The target was an ankyrin repeat protein from Ancylostomatidae.

Target sequence: MRGERSASKTSDEPPTEHQCSDALIAARLGHPNCLLRMSAEQLLQKDSLGETAMHKAARAKDYALAKLLLEKAPILRELTSLCGETPAHIAVAVGDDRIVELLLSGKTKDTLKAALTRDVNGTSVLIASVAHGNNKIALWLLKRFGKELASLPNVCKMTALHVAAAQANLDYIKNAIKCDPKSVDTRDVFGCTPCAYAVQGGNIYALRYLVEKAHAEISSVSCRADDGSTSSYHL

Starting nanobody, numbered sequentially along the chain like the target: QVQLQESGGGLVQAGGSLRLSCAVSGIIFRRYAVYWYRQAPGKQRELVAIITSLGGKKYADSAKGRFTISRDNTKNTVYLQMDNLKPEDTAVYYCNANLLGLSYWGQGTQVTVSS

The predicted pose of the binder on its target:
């Protein structure tokens, strides 16, 4: 007989309280009281994709849960999945402005680190937001983090400006050029500039802006492949 | 239209090997990262391996040392060589092509490892 301890004691919890087995389950079910009882270390648990409860909250667009998680374990802002994605990558992909601002609006080194994190393919939150067509998020990020974020390339040396040119996204192009005028002639690993992508997409207004207002070099409408593969210039 | 077609699955005895293929069309393949995922019945989908557009490779812990991802940009195909297979590797295996956060999925191929 173990005296009372045991109870293990079993009976060491109130009869009406729910106890989730881990942070990922509590986040999936939306059980903030279970999360409140967990230590910060328990909140760092990752699933088979390497995702934390914060990644799940971002995917579900659950602002209240994201806020709770961030208050209990601020490091969650910068933890990455096996694919290298932060929760902010998920938030920009689903287009949730409130969670993007929650994760990235502070003025700390941790916020900057999270904003500058690139996934395993080098994709930044800015590149992802432009690629997903989430233009309000993209312009907010550009205004807040400037050319330090805007200049981050993926592994193929593509920037968000290359993507915007391919998409005829003139609002992003104008703001990106204001932020960093020299980005206009940046070449990716295929030798393609933003102008080359505008030409490939038939994006006449984007092309005119890049050449006439952003002063793109005349040679920038063509791609130069280092390996000689000029055929890769066409979409 | 973008299409990803997995093949190479099947039944194999424990300790055996399989080579999965993912043939890709409708995109400029060499610009995409390709991911292999798997999902066993009643379980969450899990990442197995990643190959980036420039050939960088990453593996989940369950796959390290046994599985090898590779790509052939001339055939627009990614491979997953799976050696020393175990019954717990039984799952539907999916490829996923990703560029700039946008992704495309294949239909999956069944791998069954018998004891």
């Amino acid at each position: 007989m173990r005296g009372e301890r045991s109870a293990s004691k079993t009976s060491d919890e109130p009869p009406t309280e729910h106890q989730c087995s881990d942070a990922l389950i509590a986040a999936r079910l939306g059980h903030p009281n279970c999360l409140l009882r967990m230590s910060a270390e328990q909140l760092l648990q990752k699933d088979s994709l390497g995702e934390t409860a914060m990644h799940k909250a971002a995917r579900a667009k659950d602002y209240a849960l994201a806020k709770l998680l961030l208050e209990k374990a601020p490091i969650l802002r910068e933890l990455t999945s096996l694919c290298g994605e932060t929760p902010a990558h998920i938030a920009v992909a689903v287009g949730d402005d409130r969670i993007v601002e929650l994760l990235l609006s502070g003025k700390t080194k941790d916020t900057l680190k999270a904003a500058l994190t690139r996934d395993v393919n080098g994709t930044s939150v800015l590149i992802a937001s432009v690629a997903h067509g989430n233009n309000k998020i993209a312009l907010w990020l550009l205004k807040r983090f400037g050319k330090e974020l805007a200049s981050l390339p993926n592994v193929c040396k593509m920037t968000a400006l290359h993507v915007a040119a391919a998409q005829a996204n003139l609002d992003y192009i104008k703001n990106a050029i204001k932020c960093d005028p020299k980005s206009v002639d940046t070449r990716d690993v295929f030798g393609c500039t933003p102008c080359a992508y505008a030409v490939q997409g038939g994006n006449i207004y984007a092309l005119r802006y890049l050449v006439e207002k952003a002063h793109a070099e005349i040679s920038s409408v063509s791609c130069r492949a280092d390996d000689g593969s000029t055929s890769s210039y066409h979409l | 239209q973008v299409q990803l077609q997995e093949s190479g699955g099947g039944l194999v005895q424990a300790g055996g090997s399989l080579r999965l293929s993912c043939a890709v069309s409708g995109i400029i393949f060499r610009r995409y990262a390709v991911y292999w995922y798997r999902q066993a019945p009643g379980k969450q989908r899990e990442l197995v391996a990643i190959i980036t557009s420039l050939g960088g490779k990453k593996y989940a812990d369950s796959a390290k040392g046994r599985f090898t991802i590779s790509r052939d940009n001339t055939k627009n195909t990614v491979y997953l060589q799976m050696d020393n297979l175990k019954p717990e590797d039984t799952a539907v295996y999916y490829c996923n092509a990703n560029l700039l956060g946008l992704s495309y999925w294949g239909q999956g191929t069944q791998v069954t490892v018998s004891s």

All structures and binding changes described here were computed, and none was observed experimentally.

The first design made the substitution I50→V in CDR2, where the isoleucine lay against target C83 and V120. Applied to the starting nanobody, it was predicted to disfavor binding. The complex could not be modelled reliably, so the new contacts were unknown, but valine is a carbon shorter and may have left a gap against this nonpolar patch.

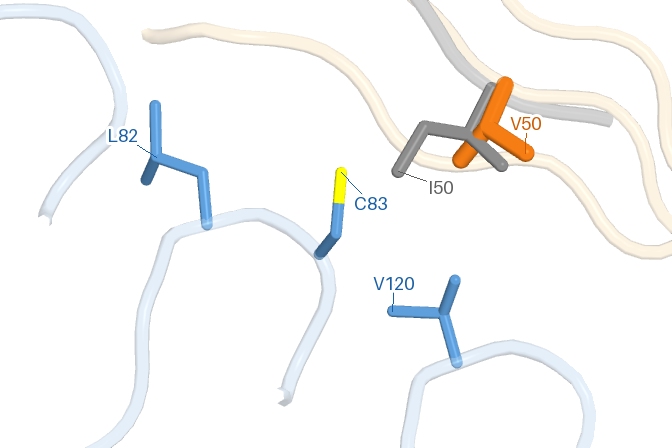
I50→V near target L82, C83 and V120, with the old side chain gray, the new one orange and target residues blue. Only one of the repeated predictions is pictured each time, with dashes for its possible hydrogen bonds; the text goes by what most predictions agree on, which may be fewer bonds.

The next design combined I50→R with L100→M, the latter replacing a CDR3 leucine that rested on target I127 and V163. It behaved in the predictions as a severely compromised binder and gave no dependable structure. A charge against the nonpolar C83 and V120 would plausibly be costly, though the two substitutions could not be separated.

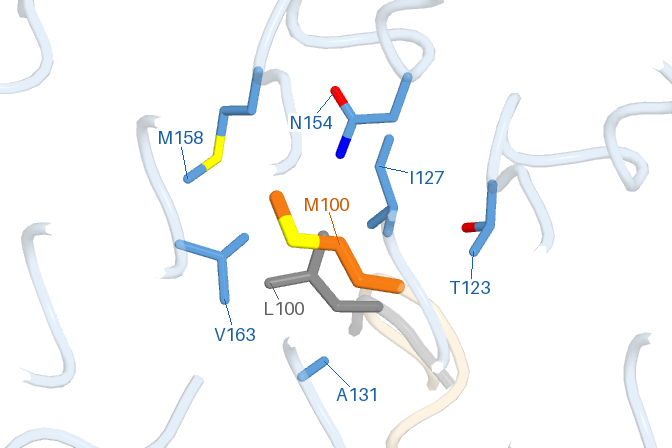
L100→M among target I127, A131, M158 and V163.

A33→N altered a CDR1 alanine that only grazed target N121. Versus the starting nanobody, still the incumbent, this variant was probably the weaker binder. Its placement was uncertain, and there may simply have been too little room for an amide.

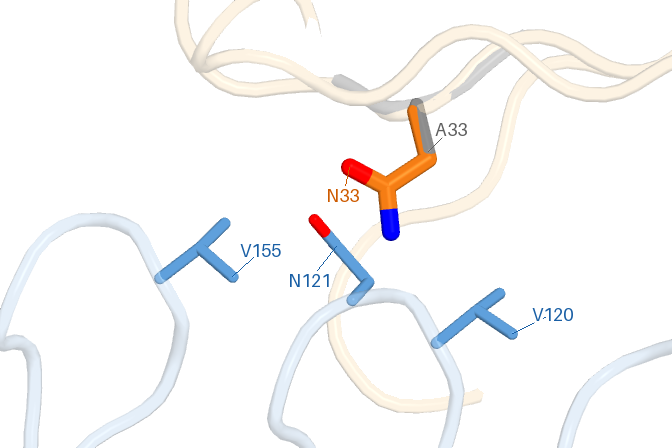
A33→N, overlaid on the earlier pose, near target V120, N121 and V155.

A33→E put an acid at the same position beside target N121. This variant was computed to bind the target worse than the incumbent, again without a trustworthy geometry. Since neutral and charged replacements both lost ground, size or the cost of burying a polar group seemed likelier than charge alone.

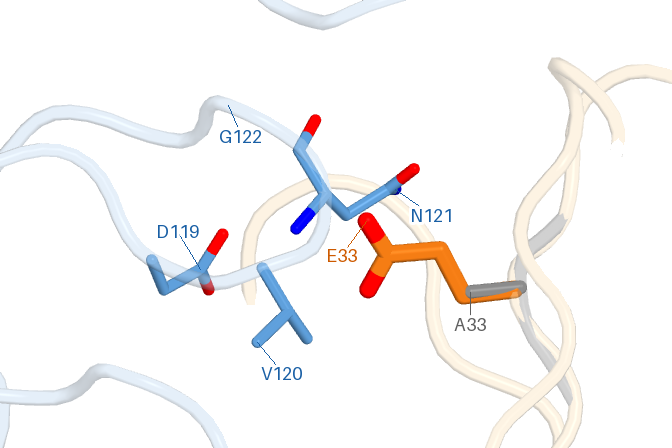
A33→E, overlaid on the earlier pose, near target D119, V120 and N121.

Y35→W replaced a CDR1 tyrosine that leaned on target C83. The substitution was predicted to disfavor binding. No clear binding mode emerged, but the indole is broader than the tyrosine ring and lacks its hydroxyl, and either difference could have mattered.

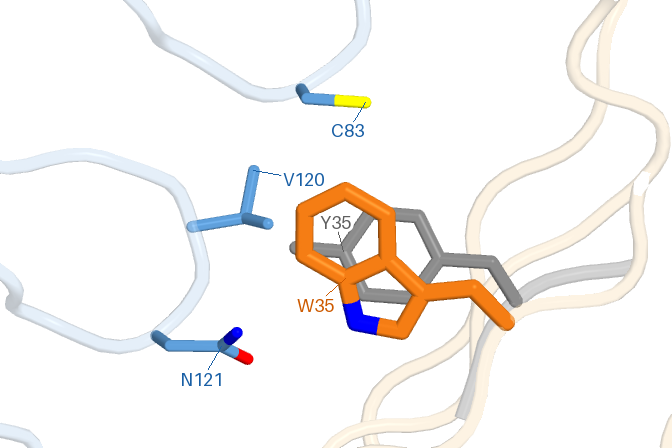
Y35→W beside target C83, V120 and N121.

S53→W enlarged a CDR2 serine that just reached target V155 and C156. The variant was modelled as a compromised binder, so the starting sequence remained the incumbent. The complex was poorly defined, and my guess was that so large a ring could not fit beside this target loop.

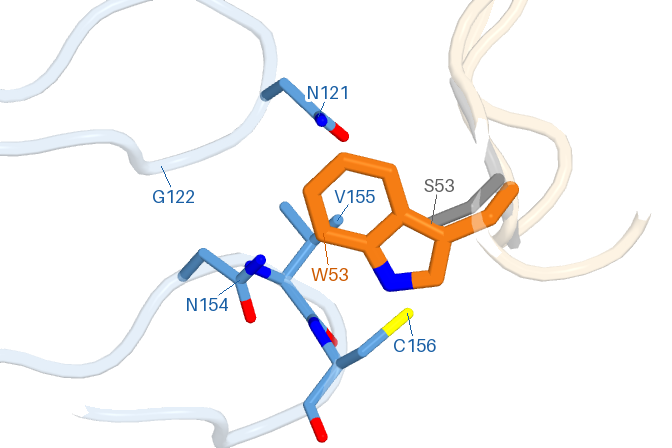
S53→W, overlaid on the earlier pose, near target N121, N154, V155 and C156.

T52→F and S103→K came together. In CDR2, T52 had only brushed target V120 and N121, while S103 in CDR3 had no consistent partner. Versus the incumbent, the pair probably gave a much stronger binder, and both were carried forward. F52 settled against V120 and N121, and K103 formed a salt bridge with target E85. In the framework, Q44 gained a hydrogen bond to the backbone of target S48, while E46 left that serine and L47 left target L82 and C83. Added nonpolar burial and the new charge pair were both plausible causes, which this design alone could not distinguish.

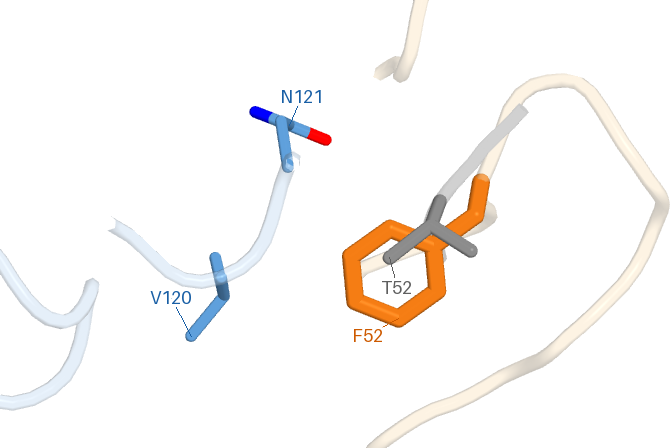
T52→F beside target V120 and N121.

L100→I changed the branching of a side chain that now contacted target I127, M158 and V163. The variant was expected to be about as good a binder as the incumbent and was not kept. The isoleucine retained I127 and V163 but exchanged M158 for target A131 and L235. Binder I28 reached target D226, and the L99 backbone hydrogen-bonded to target N121 and N154. Against that, Y35 lost a hydrogen bond to N121, F52 drew away from the same residue, and Q44 lost its bond to target S48. These changes apparently cancelled, with the hydrophobic pocket accepting either isomer.

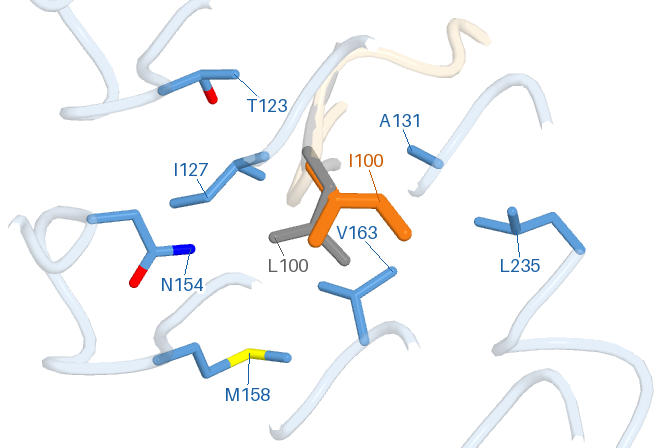
L100→I among target I127, A131, M158, V163 and L235.

N98→K replaced a CDR3 asparagine at the fringe of target N121. Applied to the incumbent, it was predicted to disfavor binding strongly. The lysine made only glancing contact with target C83 and N121. Binder L100 picked up target N154, and Q44 lost its hydrogen bond to the target S48 backbone. Such small shifts hardly explained the size of the loss, though a charge confined in the interface without an acidic partner could.

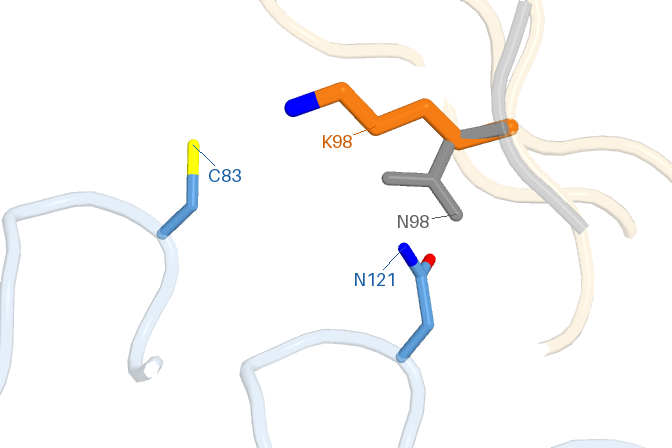
N98→K near target C83 and N121.

K57→T changed a CDR2 residue that made no lasting contact with the target. In the calculations it behaved as a binder equivalent to the incumbent, and the lysine stayed. The threonine found no partner either, consistent with a position outside the interface.

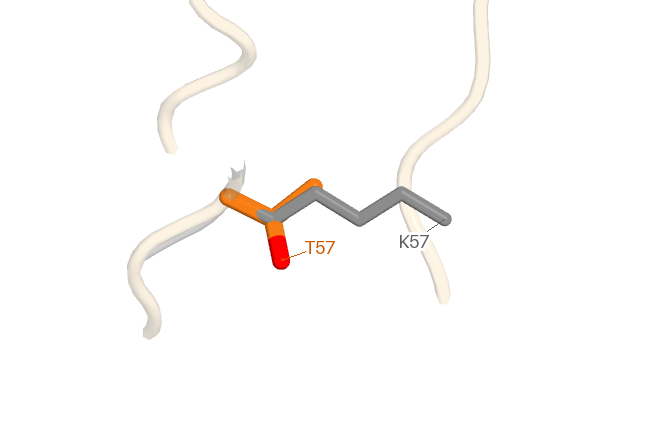
K57→T, with no target residue close enough to be drawn.

L100→F put an aromatic ring where leucine met target I127, M158 and V163. This variant was probably the stronger binder, and it became the incumbent. The phenylalanine kept those contacts and added target A131 and L235, covering what leucine and isoleucine had each covered only in part. Binder Q44 also closed on target S48 and L54 on target V189, although the G101 backbone lost its hydrogen bond to target H132. Fuller occupation of the hydrophobic pocket most likely outweighed that loss.

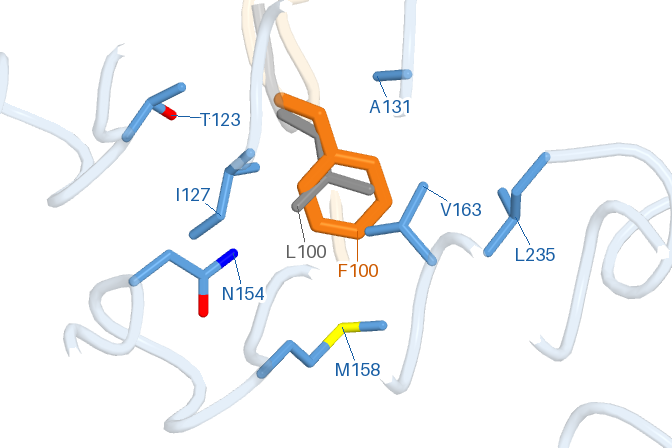
L100→F among target I127, A131, M158, V163 and L235.

F52→T restored the original threonine in place of the ring lying against target V120 and N121. The revertant was computed to bind about as well as the incumbent, and F52 was retained. The threonine made only slight contact, but its neighbors seemed to compensate: binder A33 met N121, I50 met V120, and the S53 backbone hydrogen-bonded to N121. Meanwhile Y35 lost its hydrogen bond to N121, and Q44 its bonds to target S48. The ring thus looked dispensable, which pointed to K103 as the main source of the earlier paired gain, with the caveat that F100 had since been added.

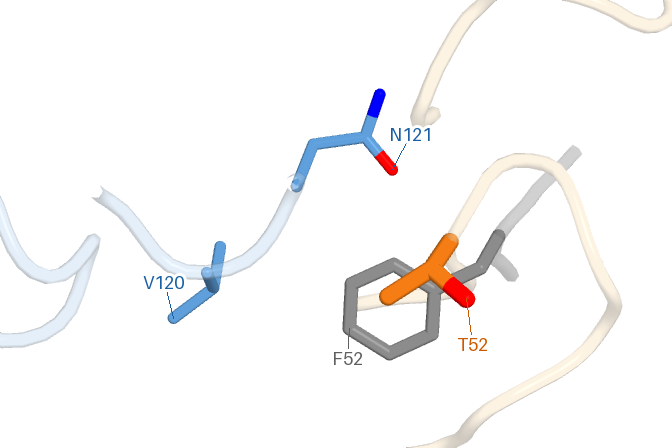
F52→T beside target V120 and N121.

G26→H and L102→N were made together. G26 in CDR1 had no regular target contact, whereas L102 in CDR3 lay across target A131 and H132. The combination was predicted to disfavor binding heavily. H26 stayed clear of the target, and N102 hydrogen-bonded to H132 and stayed against it but gave up A131. Binder G101 regained its backbone bond to H132, while Q44 loosened against target S48. The new hydrogen bonds may have been poor compensation for leucine's nonpolar surface, but removing the glycine could also have strained CDR1, and neither substitution was tested alone.

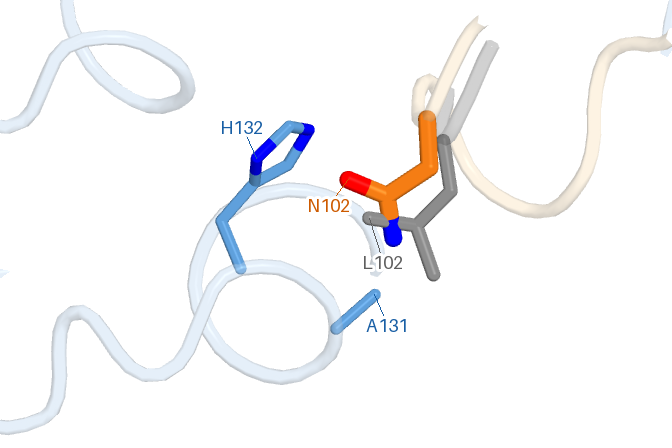
L102→N beside target A131 and H132.

I28→R replaced a CDR1 isoleucine that rested against target D226. The variant was modelled as an improved binder and took over as the incumbent. The arginine formed a salt bridge with D226, hydrogen-bonded to target Q200 and lay along target H234 and L235, and the binder's G101 backbone bond to target H132 returned. A hydrocarbon beside a carboxylate had given way to a complementary charge with a longer reach, which probably accounted for the gain.

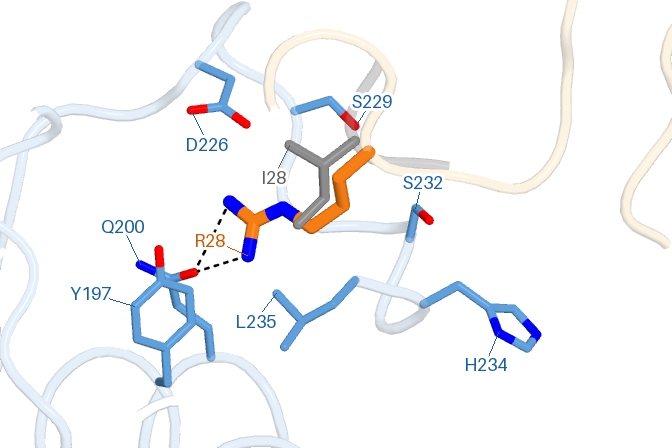
I28→R among target Q200, D226, H234 and L235.

L54→V shortened a CDR2 leucine that touched target C156. Versus the incumbent, it was probably an equally good binder, and it was not adopted. The valine kept C156 and added target V155, suggesting that this spot accepted either aliphatic side chain.

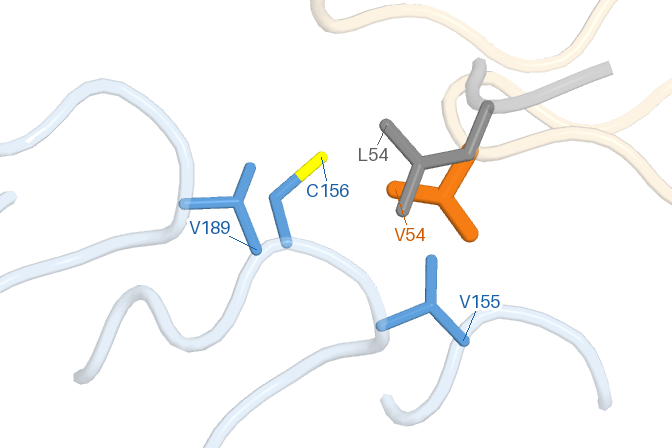
L54→V near target V155, C156 and V189.

Y35→F removed the hydroxyl from a tyrosine that sat against target C83 and hydrogen-bonded to target N121. This variant was expected to be a worse binder than the incumbent. The ring still met C83, but the hydrogen bond was gone, and new contacts from binder R28 to target Q200 and from F100 to target N154 did not make up the difference. Together with the tryptophan result, this argued that the hydroxyl mattered. The designs that had lost this bond without penalty had each gained a backbone hydrogen bond to N121, so satisfying that target amide may have been the real requirement.

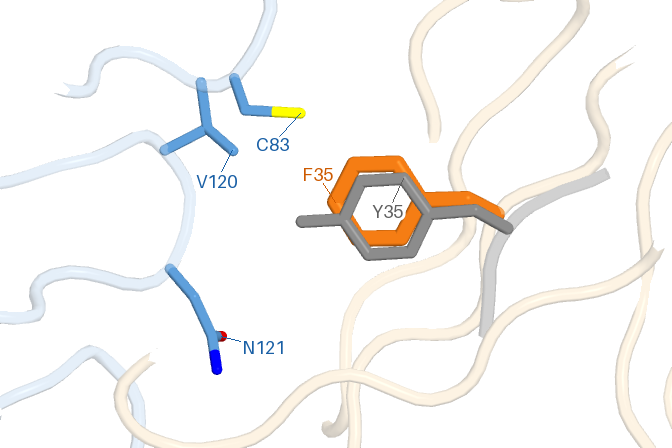
Y35→F beside target C83, V120 and N121.

S53→H introduced an imidazole where serine skimmed target V155 and C156. Applied to the incumbent, it was predicted to disfavor binding sharply. The histidine made fuller contact with both residues, yet binder R28 lost its salt bridge to target D226, and Q44 lost its backbone hydrogen bond and close fit to target S48. Those losses lay at opposite ends of the interface, suggesting that the ring nudged the whole nanobody out of place, as tryptophan may have done earlier.

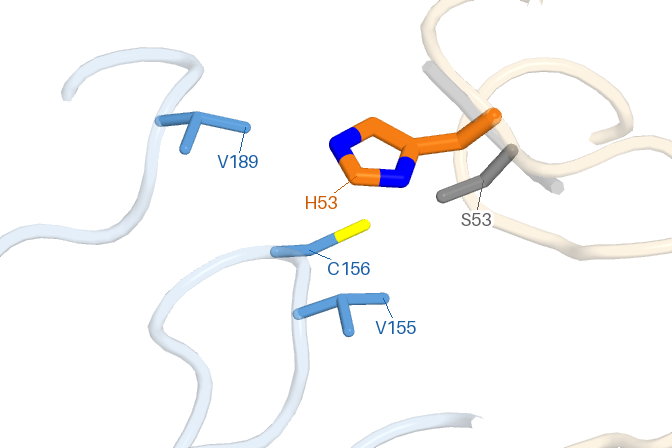
S53→H near target V155, C156 and V189.

The best design overall carried I28→R, T52→F, L100→F and S103→K. It was predicted to bind far better than the starting nanobody, and its interface was modelled with confidence.

Final sequence: QVQLQESGGGLVQAGGSLRLSCAVSGIRFRRYAVYWYRQAPGKQRELVAIIFSLGGKKYADSAKGRFTISRDNTKNTVYLQMDNLKPEDTAVYYCNANLFGLKYWGQGTQVTVSS

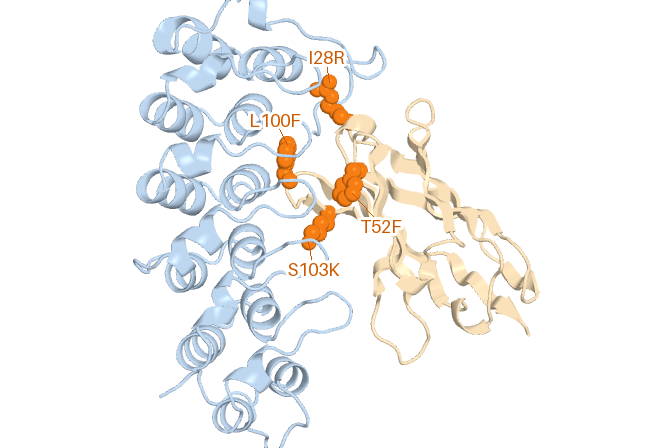
The final complex, with the target pale blue, the binder pale orange and the side chains that differ from the start as orange spheres.

For this target, the predictions favored a hydrophobic CDR3 anchor supported by well-placed positive charges. Binder position 100 did best with phenylalanine filling the pocket formed by target I127, A131, M158, V163 and L235, with L102 alongside on target A131 and H132. Arginine at 28 suited target D226 and Q200, and lysine at 103 paired with target E85, though its benefit was only inferred. Position 35 favored tyrosine, with its ring on target C83 and its hydroxyl on target N121, and isoleucine was the best residue tried at 50. Binder R31 against target F190, Y197 and D226, and the framework against target S48 and L49, also supported the modelled interface but were never varied.

Binder positions 52, 54 and 57 tolerated the alternatives tried. The predictions argued against enlarging A33 or S53, shortening I50, or placing a lysine at 98, where it found no acidic partner, and they gave reason for caution about making L102 polar. Extra bulk paid off where there was a pocket to fill, and added charge where the target offered a countercharge.